Engineer: How can a nanobody grip a site where greasy helix and loop side chains lie among acidic and basic ones? The target is a bacterial peptide chain release factor-like protein.

Target sequence: MTRGKTTGPGGQHRNKVSTAVQLTHTPTGLTASASERRSPAENERVALKRLRFVLAINHRIGVPVGDQRTDLWKQRCTKGQVRCSASHADFPSLIAEALDMLDACGWDHNRASLRLDVTPSQLTKLVAKHTATFAHVNDQRAHHGMRKLHA

Starting nanobody: QVQLVESGGGLVQAGGSLRLSCAASGNISSRFVMGWYRQTPGSQRELVATIGGRGGFFAGNTNYVDSVKGRFTISGDNAKNTVYLQMSSLKPEDTAVYYCNLVDFGRSPDSIPSYWGQGTQVTVSS

Structure prediction before any mutation:
């Protein structure tokens, strides 16, 4: 991951403090940016969180057979329930894992929830907490001839 | 920490074949991408190929830059935590230092860690 130069006009002048940050995930070319905060360090944190969602949605990793749940998933997901607010730093990682498993299961949330050891409603609730994620899930389900999920 | 060690570079005639290896060691968490980049003097590193993995297992999600499609194959050996780049039909323009890379998409909220090997020279003579 590399930090790119600012995107705003006039942010390159010596007399201005440029706070805008663009991050590029080098292996995929995917990017995210932030400019709304007062410091480059804070904008970097915001841009990184955005990049984690971009990667979670757009970069798919296959899931082999067997128990492939991460330690993080096992910590956050017990007794069929998912315990993570949408604002928590772990949330993009849970989204990435959920989407990988949905893809591995042909976007069938019942099969994916079984492998993830959460209820189907809890899996649906998790992905529905992030609007772009839920849109992506339902787009993929439509391509596989399935009905949309509803939260 | 993750450490990456490349091997398999060398001199080969155009049209020939070579296999690069990259052994990964250390704690690789939940989701990762390993791959190969190459670099000539005065240029930025160029993506060559990637393969995705989970929990120490390569999952078969591969990607290639267009200039190597059909000629290069990336693969993994789970037992050795090693990724391979099989290069066939080599051309002089494939001459470069080849770097192994691993991106760990683990639980770190403050970063997406990226690890690089030291590089291995591939030279394709005409």
């Amino acid at each position: 991951m590399t930090r790119g130069k600012t995107t705003g006009p006039g942010g390159q002048h010596r007399n201005k403090v440029s706070t805008a940050v663009q991050l590029t995930h080098t292996p995929t070319g995917l990017t995210a940016s932030a400019s709304e905060r007062r410091s480059p360090a804070e904008n970097e944190r915001v841009a990184l969180k955005r990049l984690r969602f971009v990667l979670a949605i757009n970069h798919r990793i296959g899931v082999p057979v067997g128990d492939q749940r991460t330690d993080l998933w096992k910590q956050r997901c017990t007794k069929g329930q998912v315990r993570c607010s949408a604002s928590h730093a772990d949330f993009p990682s849970l989204i990435a894992e959920a989407l990988d498993m949905l893809d591995a299961c042909g976007w069938d949330h019942n099969r994916a929830s079984l492998r993830l050891d959460v209820t189907p409603s809890q899996l649906t609730k998790l992905v529905a907490k992030h609007t772009a994620t839920f849109a992506h899930v339902n787009d993929q389900r439509a391509h596989h001839g399935m009905r949309k999920l509803h939260a | 920490q993750v450490q990456l060690v490349e091997s398999g570079g060398g001199l080969v005639q155009a049209g020939g074949s070579l296999r690069l290896s990259c052994a990964a060691s250390g704690n690789i968490s939940s989701r990762f991408v390993m791959g190969w980049y190459r670099q000539t003097p005065g240029s930025q590193r160029e993506l060559v190929a990637t393969i995705g993995g989970r929990g120490g297992f390569f999952a078969g999600n591969t990607n290639y830059v267009d200039s190597v499609k059909g000629r290069f194959t990336i693969s993994g050996d789970n037992a050795k935590n090693t990724v391979y780049l099989q290069m066939s039909s080599l051309k002089p323009e494939d001459t470069a230092v080849y770097y192994c890379n691993l991106v760990d998409f683990g639980r770190s909220p403050d970063s997406i860690p990226s690890y690089w090997g030291q590089g291995t020279q591939v030279t394709v003579s005409s």

Analyst: It has to bury nonpolar surface while giving nearby charges suitable partners. All structures and outcomes here are computed, not measured, and real binding may differ. Numbering is sequential along each chain, not by an antibody scheme.

Engineer: Starting with the nanobody's R54→D and R107→Y, does the pair enhance binding?

Analyst: No, predicted binding falls. R54 in CDR2 forms salt bridges with target E97 and D100, which aspartate would likely repel. R107 in CDR3 lies against target L72 and hydrogen-bonds to Q75. The variant has no reliable placement, so its new contacts are unknown.

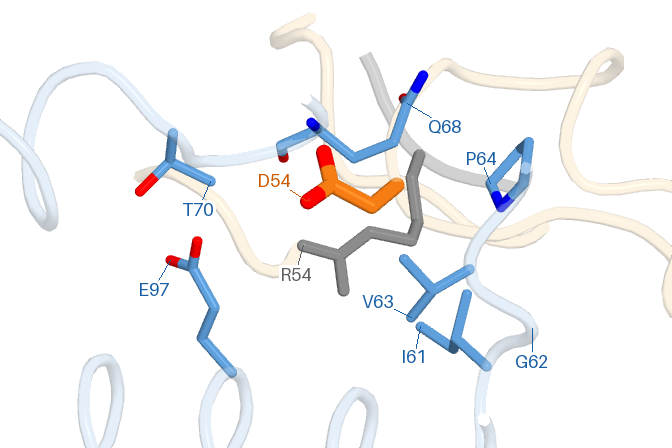
R54→D near target V63, Q68 and E97, with the old side chain gray, the new one orange and target residues blue. These views use one predicted model apiece and draw its polar contacts as dashes; the description keeps to bonds found in a majority of the models.

Engineer: Would you expect G52→E with D110→A to help the binder engage?

Analyst: No, it should hinder engagement. G52 in CDR2 only grazes target I61, and D110 in CDR3 grazes target L48. The variant's docking is uncertain, but glutamate may crowd a spot suited to glycine.

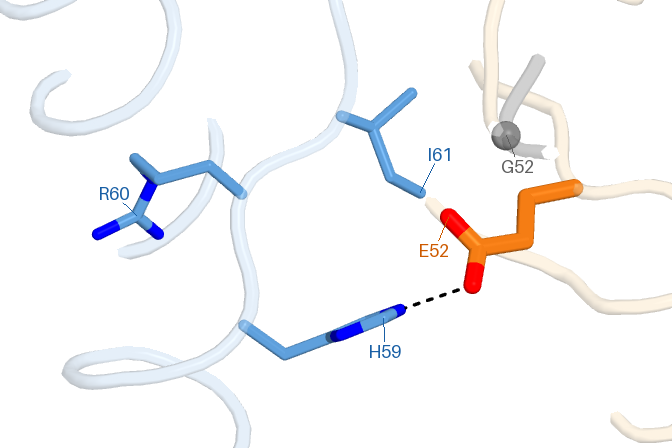
G52→E near target H59, R60 and I61.

Engineer: Does G53→D with S111→I make a stronger binder than the best design so far?

Analyst: No, weaker in the prediction, with no dependable arrangement. G53 in CDR2 brushes target I61, and S111 in CDR3 brushes target L48. Such faint contacts do not explain the loss.

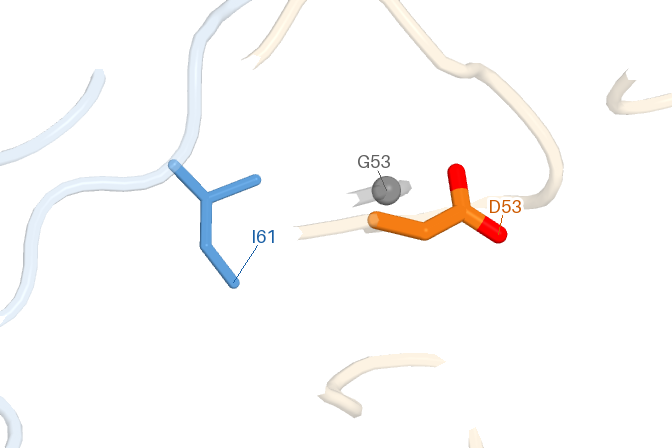
G53→D beside target I61.

Engineer: With F32→V and S114→F, does the binder become less sticky?

Analyst: Yes, it is modelled as less sticky and hard to place. F32 in CDR1 skims target I61, and S114 in CDR3 skims target M1. Removing one ring and adding another could disturb the loops themselves.

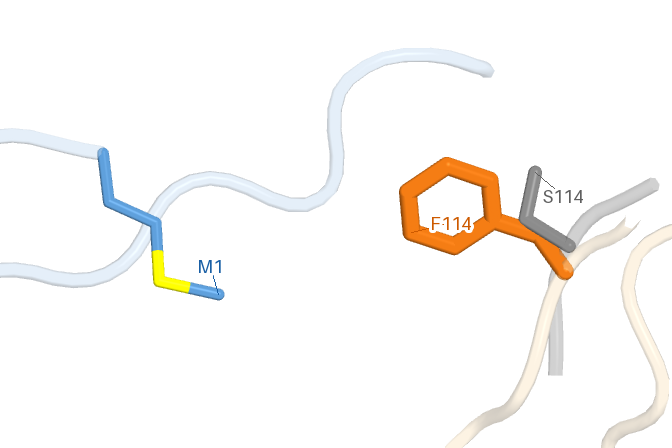
S114→F beside target M1.

Engineer: Does G53→D enhance binding when paired with D110→E?

Analyst: No, computed binding drops and docking is unresolved. The original residues lie at the fringes of target I61 and L48. Since D110→E keeps its charge, suspicion falls on the acid at 53, shared with round three, though it is never tested alone.

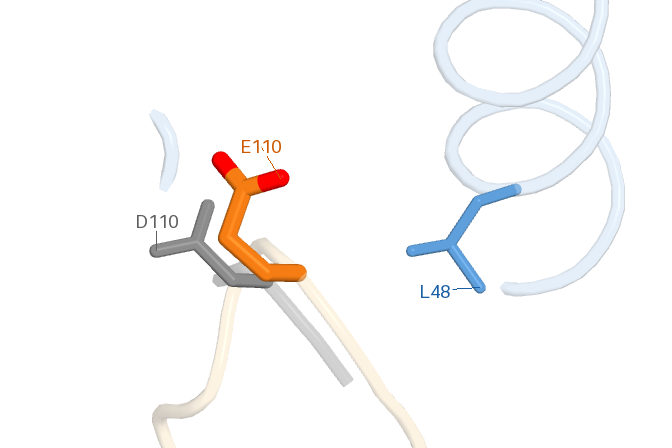
D110→E beside target L48.

Engineer: Should G52→K with R107→Y help engagement?

Analyst: No, it should hinder it, and no clear complex emerges. Tyrosine may not replace arginine's contacts with target L72 and Q75. Near target I61, both charges have now fared poorly at binder position 52, hinting at limited room.

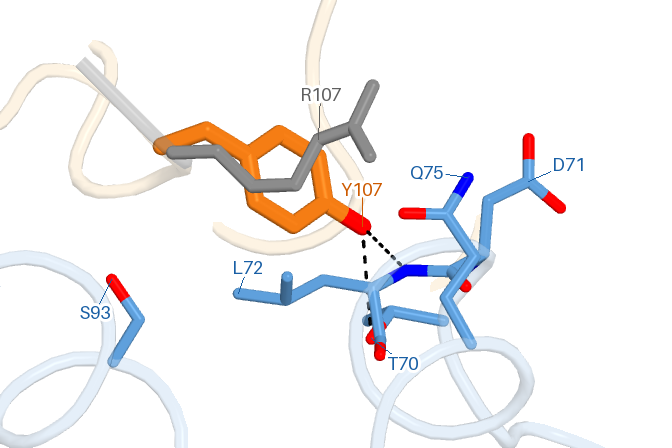
R107→Y near target L72, Q75 and S93.

Engineer: Is the variant with S30→P and S111→G stronger?

Analyst: No, it is predicted to be weaker, with uncertain placement. S30 in CDR1 has only glancing contact with target T70, as S111 does with target L48. Proline restricts a backbone and glycine loosens it, so loop shape may be responsible.

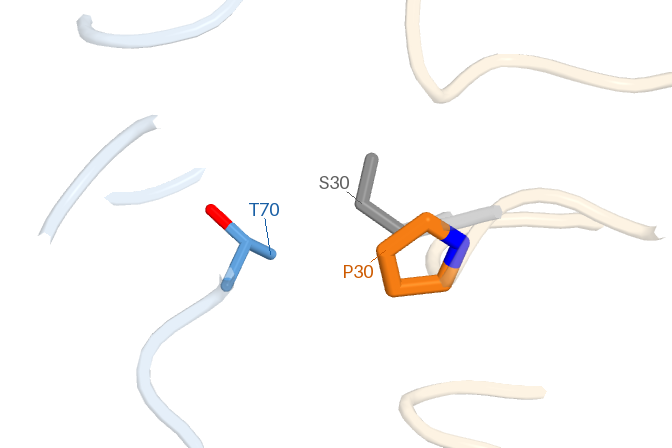
S30→P beside target T70.

Engineer: Do V33→I and N101→S make it less sticky?

Analyst: Yes, less sticky in the model, which cannot settle on a position. V33 in CDR1 grazes target H59 and I61, while N101 in CDR3 has no consistent partner. The contacts leave this unexplained.

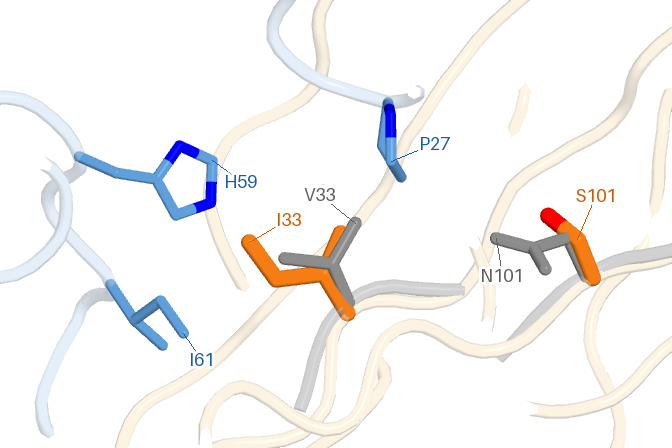
V33→I and N101→S, overlaid on the earlier pose, near target P27, H59 and I61.

Engineer: Does R31→A with P109→D enhance binding?

Analyst: No, it reduces predicted binding and leaves the docking unclear. Although close to the target's positive R60, R31 in CDR1 forms a salt bridge with D100, hydrogen-bonds to the H59 backbone and rests on I61 and A96. Alanine lacks that reach and charge. In CDR3, aspartate also puts a charge where P109 meets nonpolar target A89.

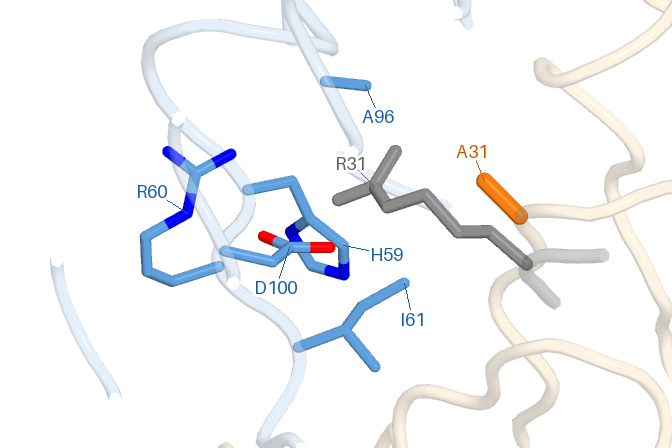
R31→A near target H59, I61 and D100.

Engineer: Would you expect F32→I with R54→W to help?

Analyst: No, engagement should suffer, and the placement is unreliable. F32 only brushes target I61. Tryptophan might cover target V63 as R54 does, but cannot form salt bridges with E97 and D100, which plausibly matters more.

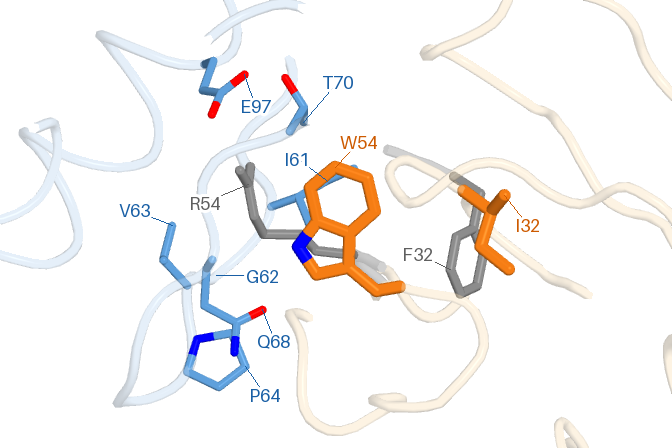
R54→W and F32→I, overlaid on the earlier pose, near target I61, V63 and E97.

Engineer: Do R31→I and R107→Y give a stronger binder?

Analyst: No, a weaker one by prediction, without a settled orientation. Isoleucine offers nonpolar surface but no charge for target D100. Tyrosine again removes the arginine that bonds to target Q75, so either change could be responsible.

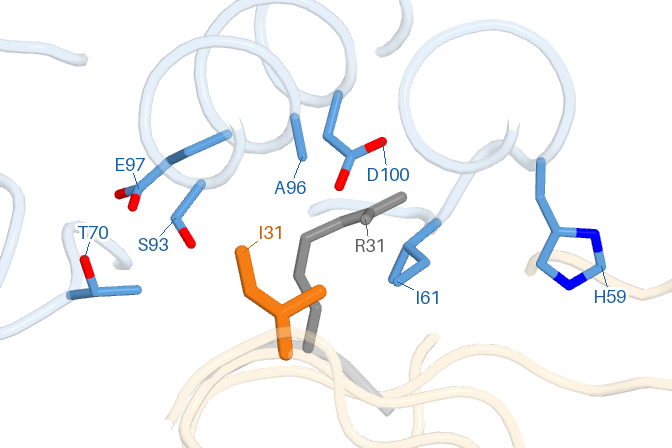
R31→I near target I61, A96 and D100.

Engineer: With S108→R and I112→S in CDR3, is it less sticky?

Analyst: Yes, it is expected to be less sticky, and its docking is doubtful. I112 nestles against target L48, L51 and R52, a patch that small, polar serine would cover poorly. S108 skims target R52, which another arginine might repel.

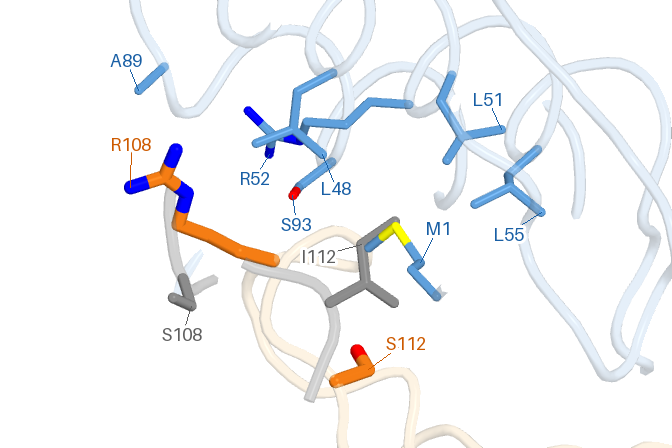
I112→S and S108→R near target L48, L51 and R52.

Engineer: Does R107→L with P113→G enhance binding?

Analyst: Yes, predicted binding improves greatly, and both changes carry forward. The binder shifts, and position 107 leaves target L72 and Q75 for L48, L51, R52 and L55. Leucine probably fits this largely greasy helix face better than arginine or the bulkier tyrosine. P113 had no regular contact, whereas glycine grazes target H25 and may free the loop to move. Binder F105 also gains target T28. Neither change can take sole credit.

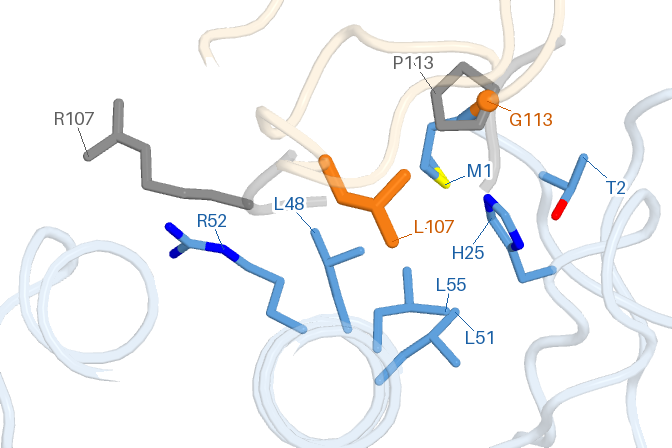
R107→L and P113→G, with the old binder overlaid on the new pose, near target H25, L48, L51, R52 and L55.

Engineer: Would you expect G53→N with S114→E to help that design?

Analyst: Yes, it should help, and both are kept. Position 114 goes from brushing target P27 to resting against it, perhaps through glutamate's longer chain. N53 grazes target I61 just as glycine did, while binder V33 now leans on I61. Position 53 thus accepts a side chain here, so aspartate's charge may have been the earlier difficulty.

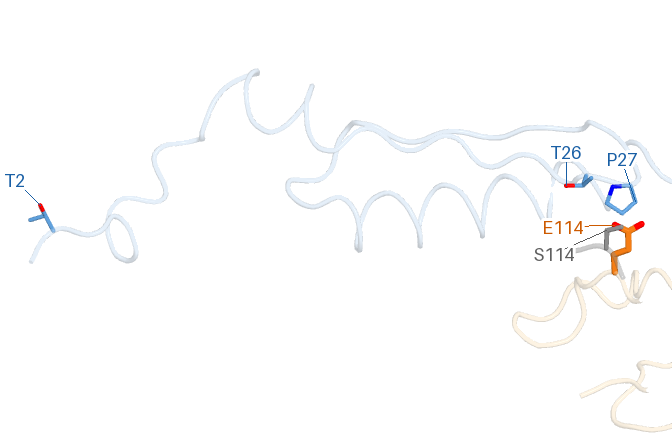
S114→E near target T2, T26 and P27.

Engineer: Is adding S30→R and G52→R stronger than the best design so far?

Analyst: No, far weaker in the prediction, with no trustworthy placement. S30 now sits against target T70, and G52 still grazes target I61. Arginine could crowd either spot, and all the long, charged replacements at binder position 52 have accompanied losses.

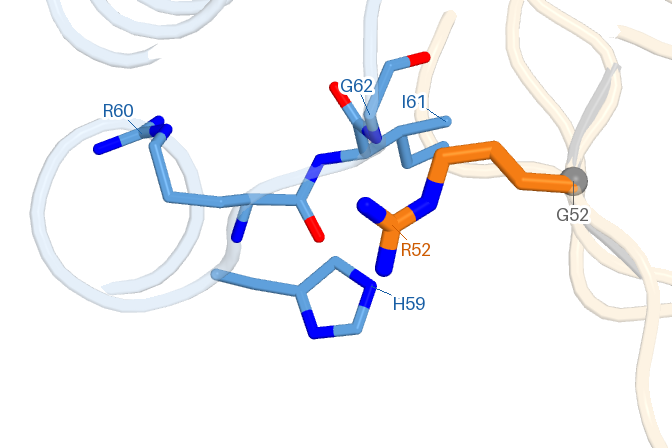
G52→R, overlaid on the earlier pose, near target H59, R60 and I61.

Engineer: With G106→I and G113→A, does the binder become less sticky?

Analyst: No, it is predicted to become stickier, and both are kept. G106 made a backbone hydrogen bond to target S93. Isoleucine instead lies against S93 and makes a backbone bond to target R52. G113 had no lasting contact by now, but alanine tucks against target M1, H25 and P27.

Target H25 also gains a backbone bond with binder D104 and contact with L107, and F105 gains target L55. In exchange, V33 and F105 lose target I61, and L107 loses target A56. Replacing the glycines may both fill space and steady CDR3.

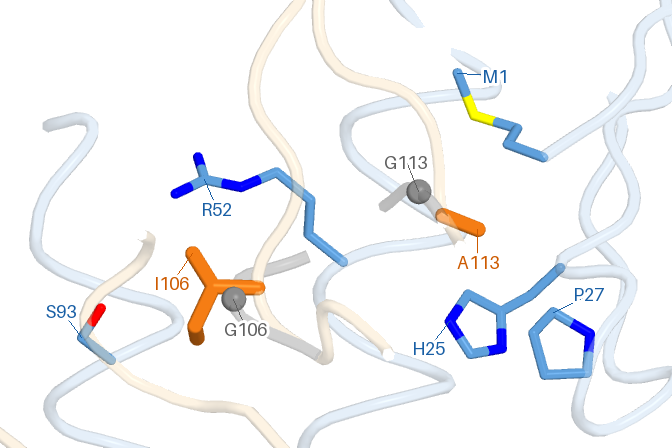
G113→A and G106→I, with the old binder overlaid on the new pose, near target M1, H25, P27, R52 and S93.

Engineer: Which design is best overall?

Analyst: The one carrying G53→N, G106→I, R107→L, P113→A and S114→E. Its predicted binding is far better than the start's, and its interface is modelled with confidence.

Final nanobody: QVQLVESGGGLVQAGGSLRLSCAASGNISSRFVMGWYRQTPGSQRELVATIGNRGGFFAGNTNYVDSVKGRFTISGDNAKNTVYLQMSSLKPEDTAVYYCNLVDFILSPDSIAEYWGQGTQVTVSS

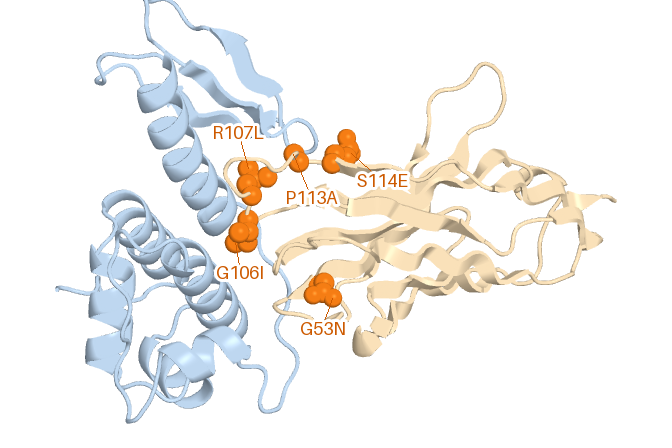
The final complex, with the target pale blue, the binder pale orange and side chains that differ from the start as orange spheres.

Engineer: What does this target want from a binder?

Analyst: The predictions favor arginines at binder positions 31 and 54, facing the target's acidic E97 and D100, with framework N61 bonding to the target's G62 backbone. They favor a largely nonpolar CDR3: F105 against target H25, T28, L55 and H59, I106 against S93, and L107 on L48, L51 and L55, anchored by backbone bonds to target H25 and R52. Small A113 and longer E114 cover target P27.

They disfavor losing either arginine, long charged side chains at binder position 52, aspartate at 53 and tyrosine at 107. All these changes come in pairs, so each single-position preference remains an inference.